Researcher: The target is the RTX toxin-activating lysine-acyltransferase from Enterobacterales.

Target sequence: MSEWQQRILPSFELNQFCYYEDEHGHPIAFCNWAFLSEQNRDELLSGERELIHTDWRSGPHIFFPEMIAPFGHGREVARDLRRRVFLPWKGQKACTVRGKLDVQNNRCIRQVQWFFV

Starting minibinder: NSELRRTRRYPVKNYELEVTVEAIEGATEAEVERFARFASTVLALIFYKPLEEAEERGEPDEEAEEFIMLLAKVIKRKAKAKGLRLTVRIEKL

Modeller: Every structure here is predicted, and every binding outcome is inferred from those predictions rather than measured.

Researcher: The first round is F38M in the binder's first helix, where phenylalanine lies against target F12, F17 and Y19. What happens?

Modeller: It is predicted to be harmless but no gain, so the starting design remains the parent, the best so far. Methionine keeps target F17 and Y19, though neither it nor binder K78 now packs against target F12. A flexible hydrophobic chain seems an adequate substitute for the ring.

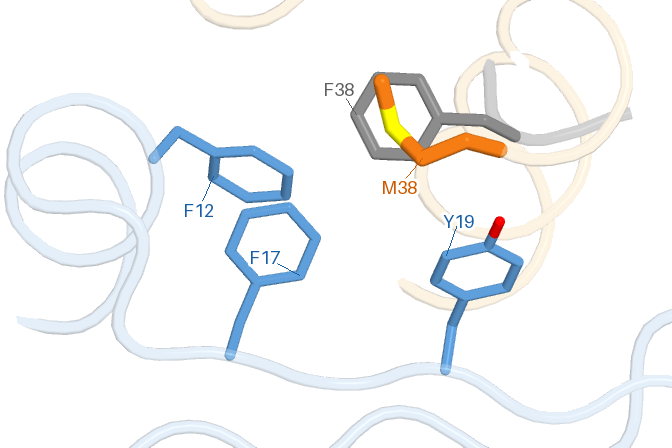
F38M beside target F12, F17 and Y19, with the old side chain gray, the new one orange and target residues blue. The close-ups each come from a single predicted structure, whose polar contacts are dashed; the description keeps to bonds found in a majority of the models.

Researcher: What about R37M with L71I? Binder R37 forms a salt bridge with target E21, and L71, in the second helix, touches target L9 and F12.

Modeller: The pair is expected to hurt badly. M37 still touches target E21, without the charge pairing, while I71 trades target L9 for I8. Either the missing bridge or isoleucine's different branching could be responsible.

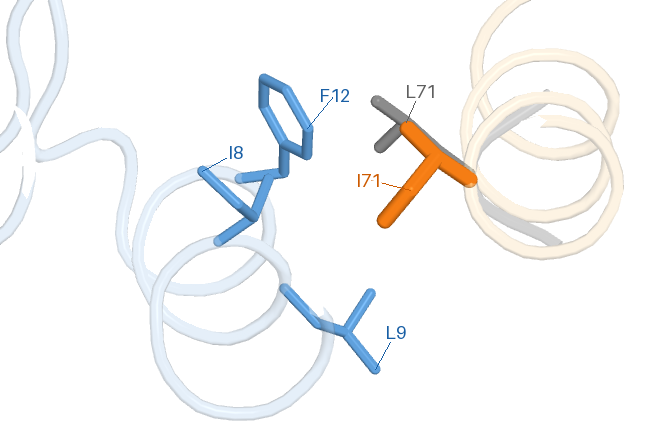
L71I with target I8, L9 and F12.

Researcher: And P50K, where a first-helix proline rests against target W4?

Modeller: That design is more likely to bind, by the model, and becomes the parent. Lysine keeps the W4 contact, and binder Y48 now reaches target P70. Proline cannot donate a backbone hydrogen bond, so removing it may let the helix settle better.

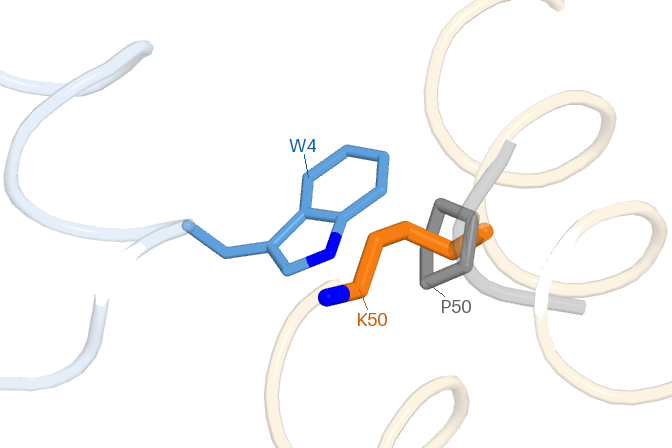
P50K beside target W4.

Researcher: Next come R37Y and L45W. The arginine pairs with target E21, and the leucine nestles among target P27, I28, A29, F30, I68 and P70.

Modeller: Together they are predicted to be very harmful. The binder can no longer be placed reliably, so its new contacts are unknown. Tryptophan may overfill the leucine's pocket, although the arginine's loss could also matter.

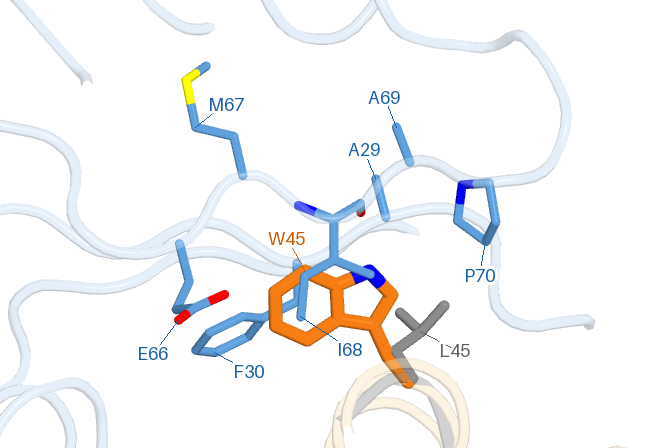
L45W laid onto the earlier design's pose, near target A29, F30, I68 and P70.

Researcher: Suppose F38M returns with E63P. Binder F38 touches target F12, F17 and Y19, while E63, in the second helix, has no lasting target contact.

Modeller: This is expected to help, and both substitutions enter the parent. P63 meets target W4, and M38 keeps target F17 and Y19. Binder V42 also gains target F17, and binder I75 gains target F12. Since F38M alone made little difference earlier, proline is the likelier contributor, perhaps by laying its ring against the tryptophan.

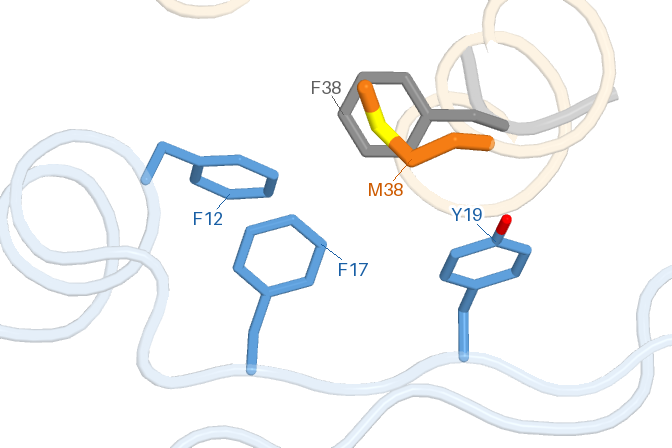
F38M with target F12, F17 and Y19.

Researcher: How do I46W and K50F fare? In the first helix, I46 contacts target I8, F12 and F30, and K50 contacts target W4.

Modeller: By the model, that variant is far less likely to bind. F50 keeps target W4, while W46 leaves target F12 and reaches E66 and I68. Binder K49 gains a salt bridge to target E66, but binder V42 loses target F17 and Y19, and binder L71 loses target L9. The added bulk may disturb neighbouring packing.

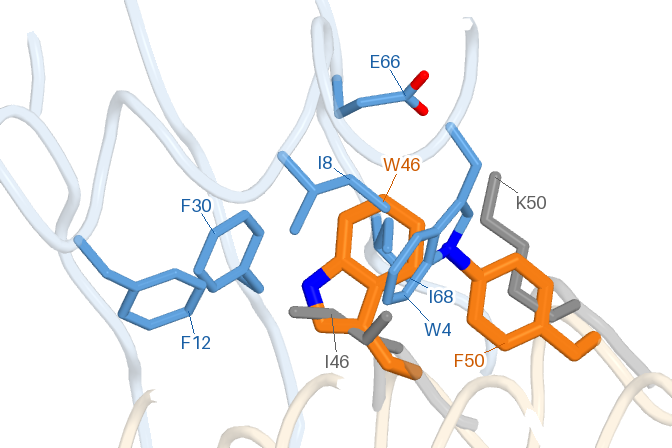
I46W and K50F among target W4, I8, F12, F30, E66 and I68.

Researcher: Take R37H with M38K. In this parent, R37 leans on target E21, and M38 on target F17 and Y19.

Modeller: These are expected to hurt considerably. H37 hydrogen-bonds to target E21 and K38 keeps both aromatic neighbours, but binder I75 loses target F12. Burying lysine's charge where hydrophobic side chains sat may be costly, though the histidine cannot be cleared.

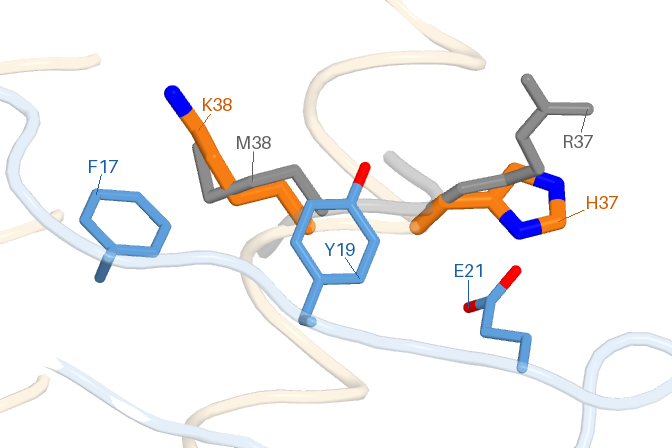
R37H and M38K with target F17, Y19 and E21.

Researcher: What of Y48F and E53K, both in the first helix? The tyrosine lies against target P70 and F71, and the glutamate only grazes target W4.

Modeller: The combination is predicted to be strongly harmful. F48 retains target P70 but loses F71, and K53 still just brushes target W4. Losing the hydroxyl or reversing the charge might matter, but these small contact changes don't explain so large a drop.

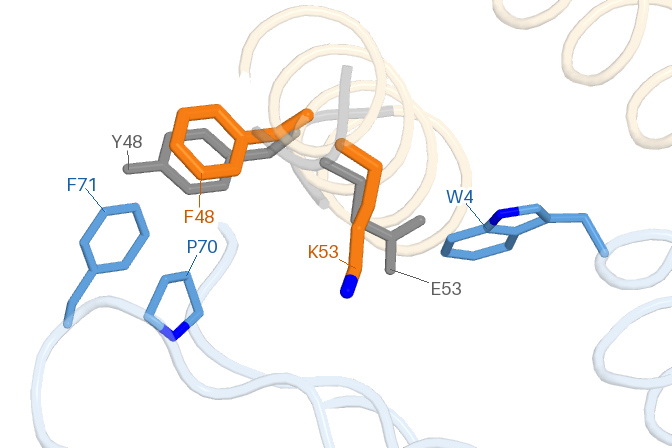
Y48F and E53K with target W4, P70 and F71.

Researcher: Now Y10T with A44Q. Y10, on the binder's first strand, hydrogen-bonds to the backbone of target G25. Both it and first-helix A44 touch target P27.

Modeller: The model makes this design much less likely to bind. Q44 still touches target P27, but T10 has no stable partner, and binder V42 loses target F17. Threonine is probably too short to reach that target loop, and glutamine may crowd it.

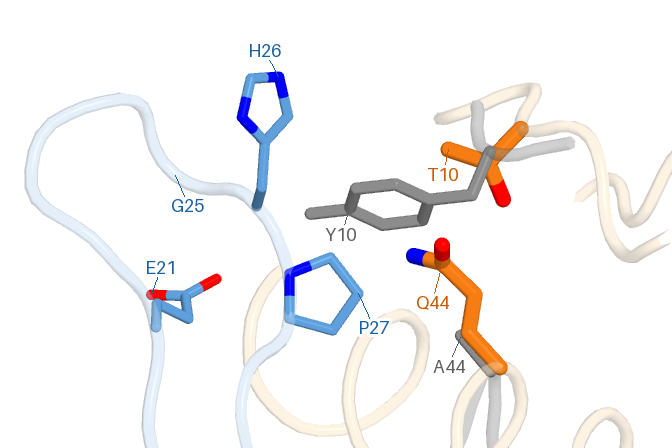
Y10T and A44Q near target E21, G25, H26 and P27.

Researcher: And V42S with A54L, in the first helix? The valine touches target F12, F17, Y19 and F30, while the alanine makes no consistent contact.

Modeller: They are predicted to be helpful, and both join the parent. S42 keeps only target F12 and F30, while L54 reaches target W4. Extra hydrophobic cover on the tryptophan may outweigh the lost valine contacts, but neither substitution appears alone.

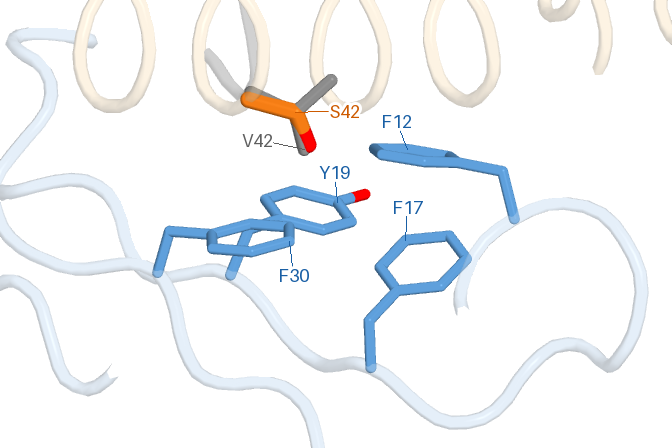
V42S among target F12, F17, Y19 and F30.

Researcher: Binder K50 now touches target W4 and forms a salt bridge with target E66. What does K50H do?

Modeller: It is expected neither to help nor to hurt, so lysine stays. Histidine keeps target W4, and binder K49 takes over the bridge. This fits the idea that the earlier gain came from removing proline more than from adding charge.

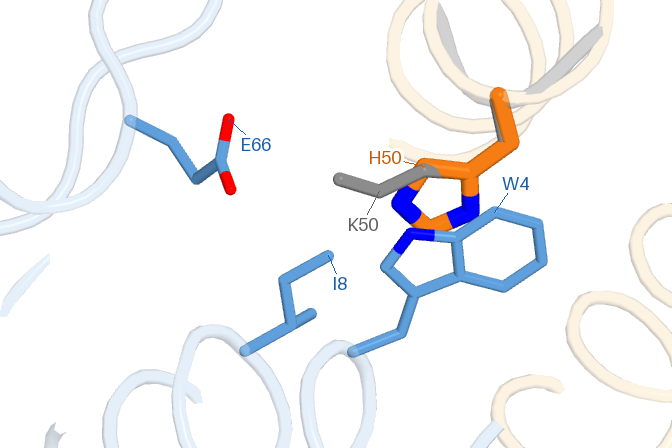
K50H with target W4, I8 and E66.

Researcher: Consider R8N with M38L. First-strand R8 forms a salt bridge with target E21 and a hydrogen bond to the target's G25 backbone. Binder M38 touches target F17 and Y19.

Modeller: This round is predicted to be very harmful, and the binder shifts position. N8 holds no regular contact, L38 lands on target F71, and binder Y10 loses its bond to target G25. The strand's polar contacts may help set the binder's orientation, though leucine's shape could contribute.

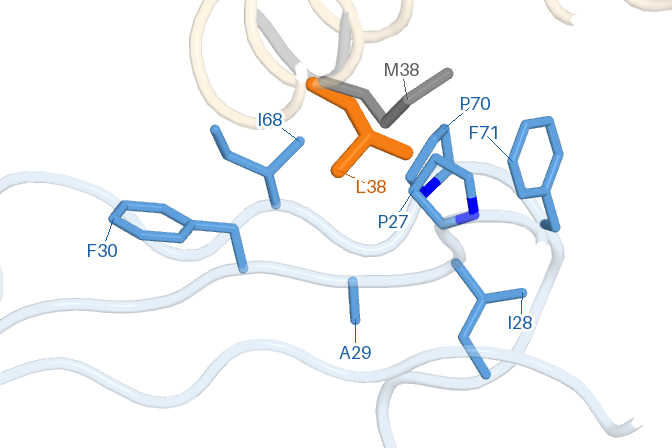
M38L with the old binder laid onto the new pose, near target P27, F30, P70 and F71.

Researcher: What about K49L alone? That first-helix lysine rests on target I68.

Modeller: It is expected to hurt severely, and no dependable binding arrangement emerges. Lysine pairs with target E66 in several variants, so its reach and charge may suit this spot, although the parent lacks that bridge.

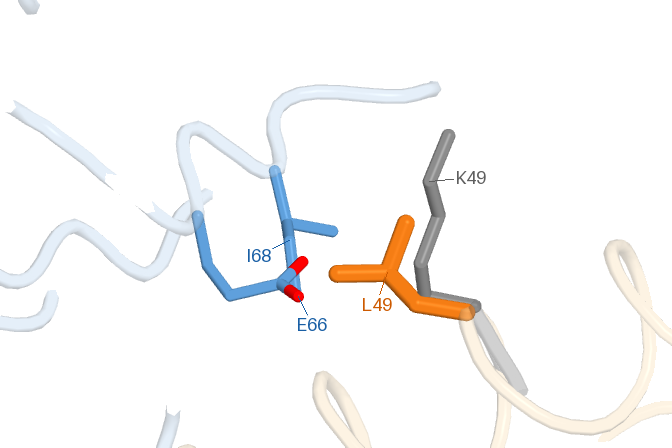
K49L laid onto the earlier design's pose, beside target E66 and I68.

Researcher: Then L45K with A64W? Binder L45 occupies the pocket around target F30, I68 and P70, and second-helix A64 touches target W4.

Modeller: That binder is far less likely to bind, by the model, and its placement is uncertain. A charge in a hydrophobic pocket and a large ring in an alanine's space are both plausible causes.

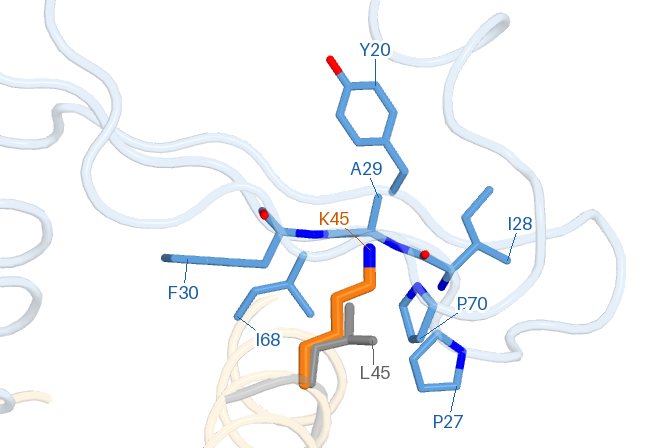
L45K laid onto the earlier design's pose, among target P27, I28, A29, F30, I68 and P70.

Researcher: The binder's own E66, in the second helix, just skims target M1. How does E66Q fare?

Modeller: The substitution is predicted to be harmless, with no advantage, and the parent stands. Glutamine settles against target M1, but contact with a chain end probably adds little.

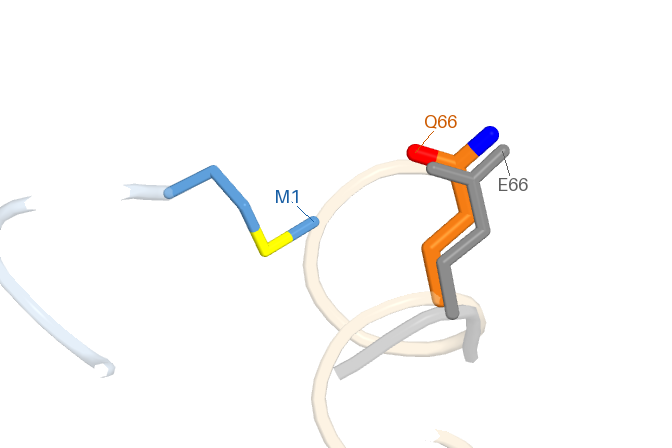
Binder E66Q beside target M1.

Researcher: And I75Y, where a second-helix isoleucine meets target F12?

Modeller: Tyrosine is predicted to be highly harmful there, leaving no trustworthy picture of the complex. Its longer ring and polar tip may not fit where the compact isoleucine does.

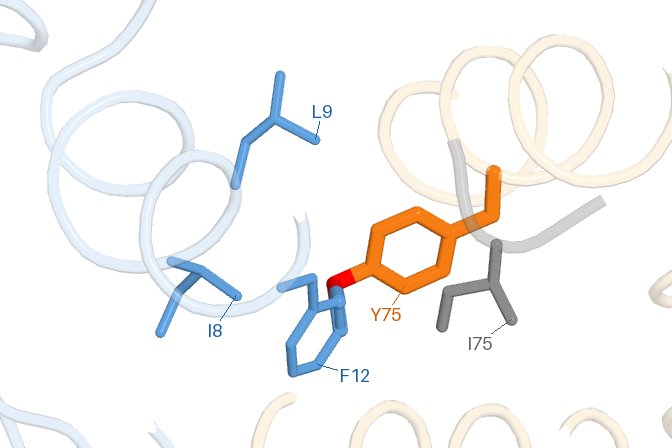
I75Y with target I8, L9 and F12.

Researcher: What happens with I46V? The isoleucine touches target I8, F12 and F30.

Modeller: The design is about as likely to bind, by the model, so the parent is unchanged. Valine keeps only target F30. This position apparently tolerates a slightly smaller hydrophobic side chain, even with contacts lost.

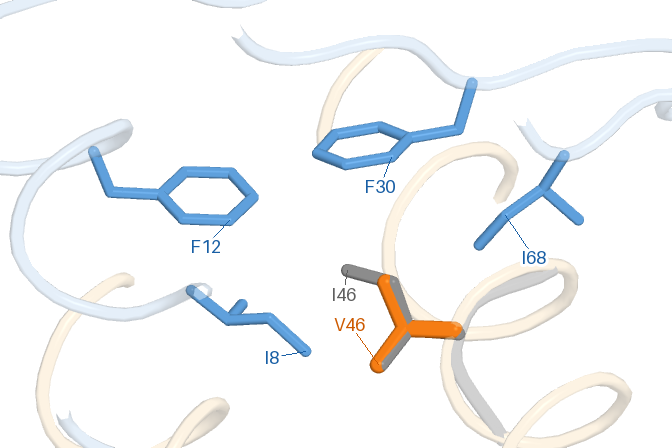
I46V among target I8, F12, F30 and I68.

Researcher: How about A64M with L71F? The alanine sits against target W4, and the leucine against target I8, L9 and F12.

Modeller: They are expected to hurt greatly, and the predictions settle on no convincing placement. Both enlarge side chains on the second helix's contact face, so crowding is plausible at either site.

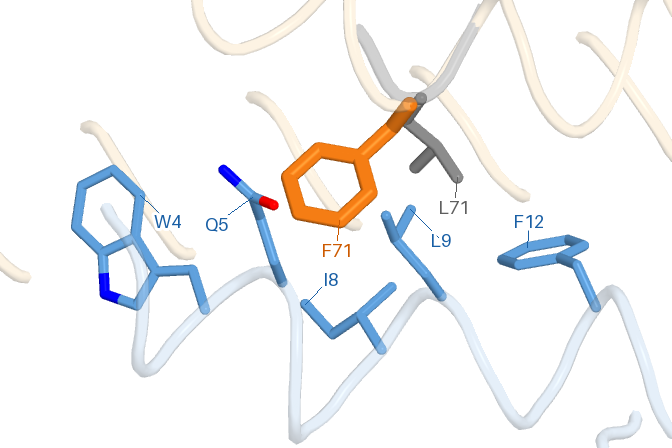
L71F laid onto the earlier design's pose, near target W4, Q5, I8, L9 and F12.

Researcher: Which design comes out best overall?

Modeller: The one carrying F38M, V42S, P50K, A54L and E63P. By the model, it is far more likely to bind than the starting design, and its interface is predicted with confidence.

Final sequence: NSELRRTRRYPVKNYELEVTVEAIEGATEAEVERFARMASTSLALIFYKKLEELEERGEPDEPAEEFIMLLAKVIKRKAKAKGLRLTVRIEKL

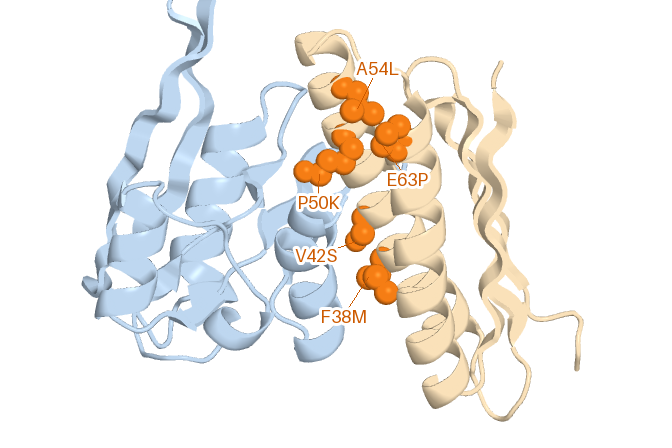
The whole final complex, with the target pale blue, the binder pale orange and side chains that differ from the start as orange spheres.

Researcher: What does this target want from a binder?

Modeller: The predictions favor closely fitted hydrophobic side chains on two helices. Binder L45 fills the pocket around target F30, I68 and P70. Binder I46, L71 and I75 gather around target F12, with valine tolerated at 46, and methionine or phenylalanine at 38 covers target F17 and Y19. The favored design also surrounds target W4 with binder L54, P63, A64 and F67, and lysine or histidine appears to suit position 50 better than proline.

Around that core, the predictions favor keeping binder R8 and Y10 bonded to the target's G25 backbone, binder R8, R37 and T41 beside target E21, binder Y48 on target P70 and F71, and binder K49 on target I68.

They argue most directly against leucine at binder position 49 and tyrosine at 75. Less certainly, because those substitutions come in pairs, they disfavor extra bulk at 45, 46, 64 and 71, lysine at 38 or 45, and shorter side chains at 8 and 10.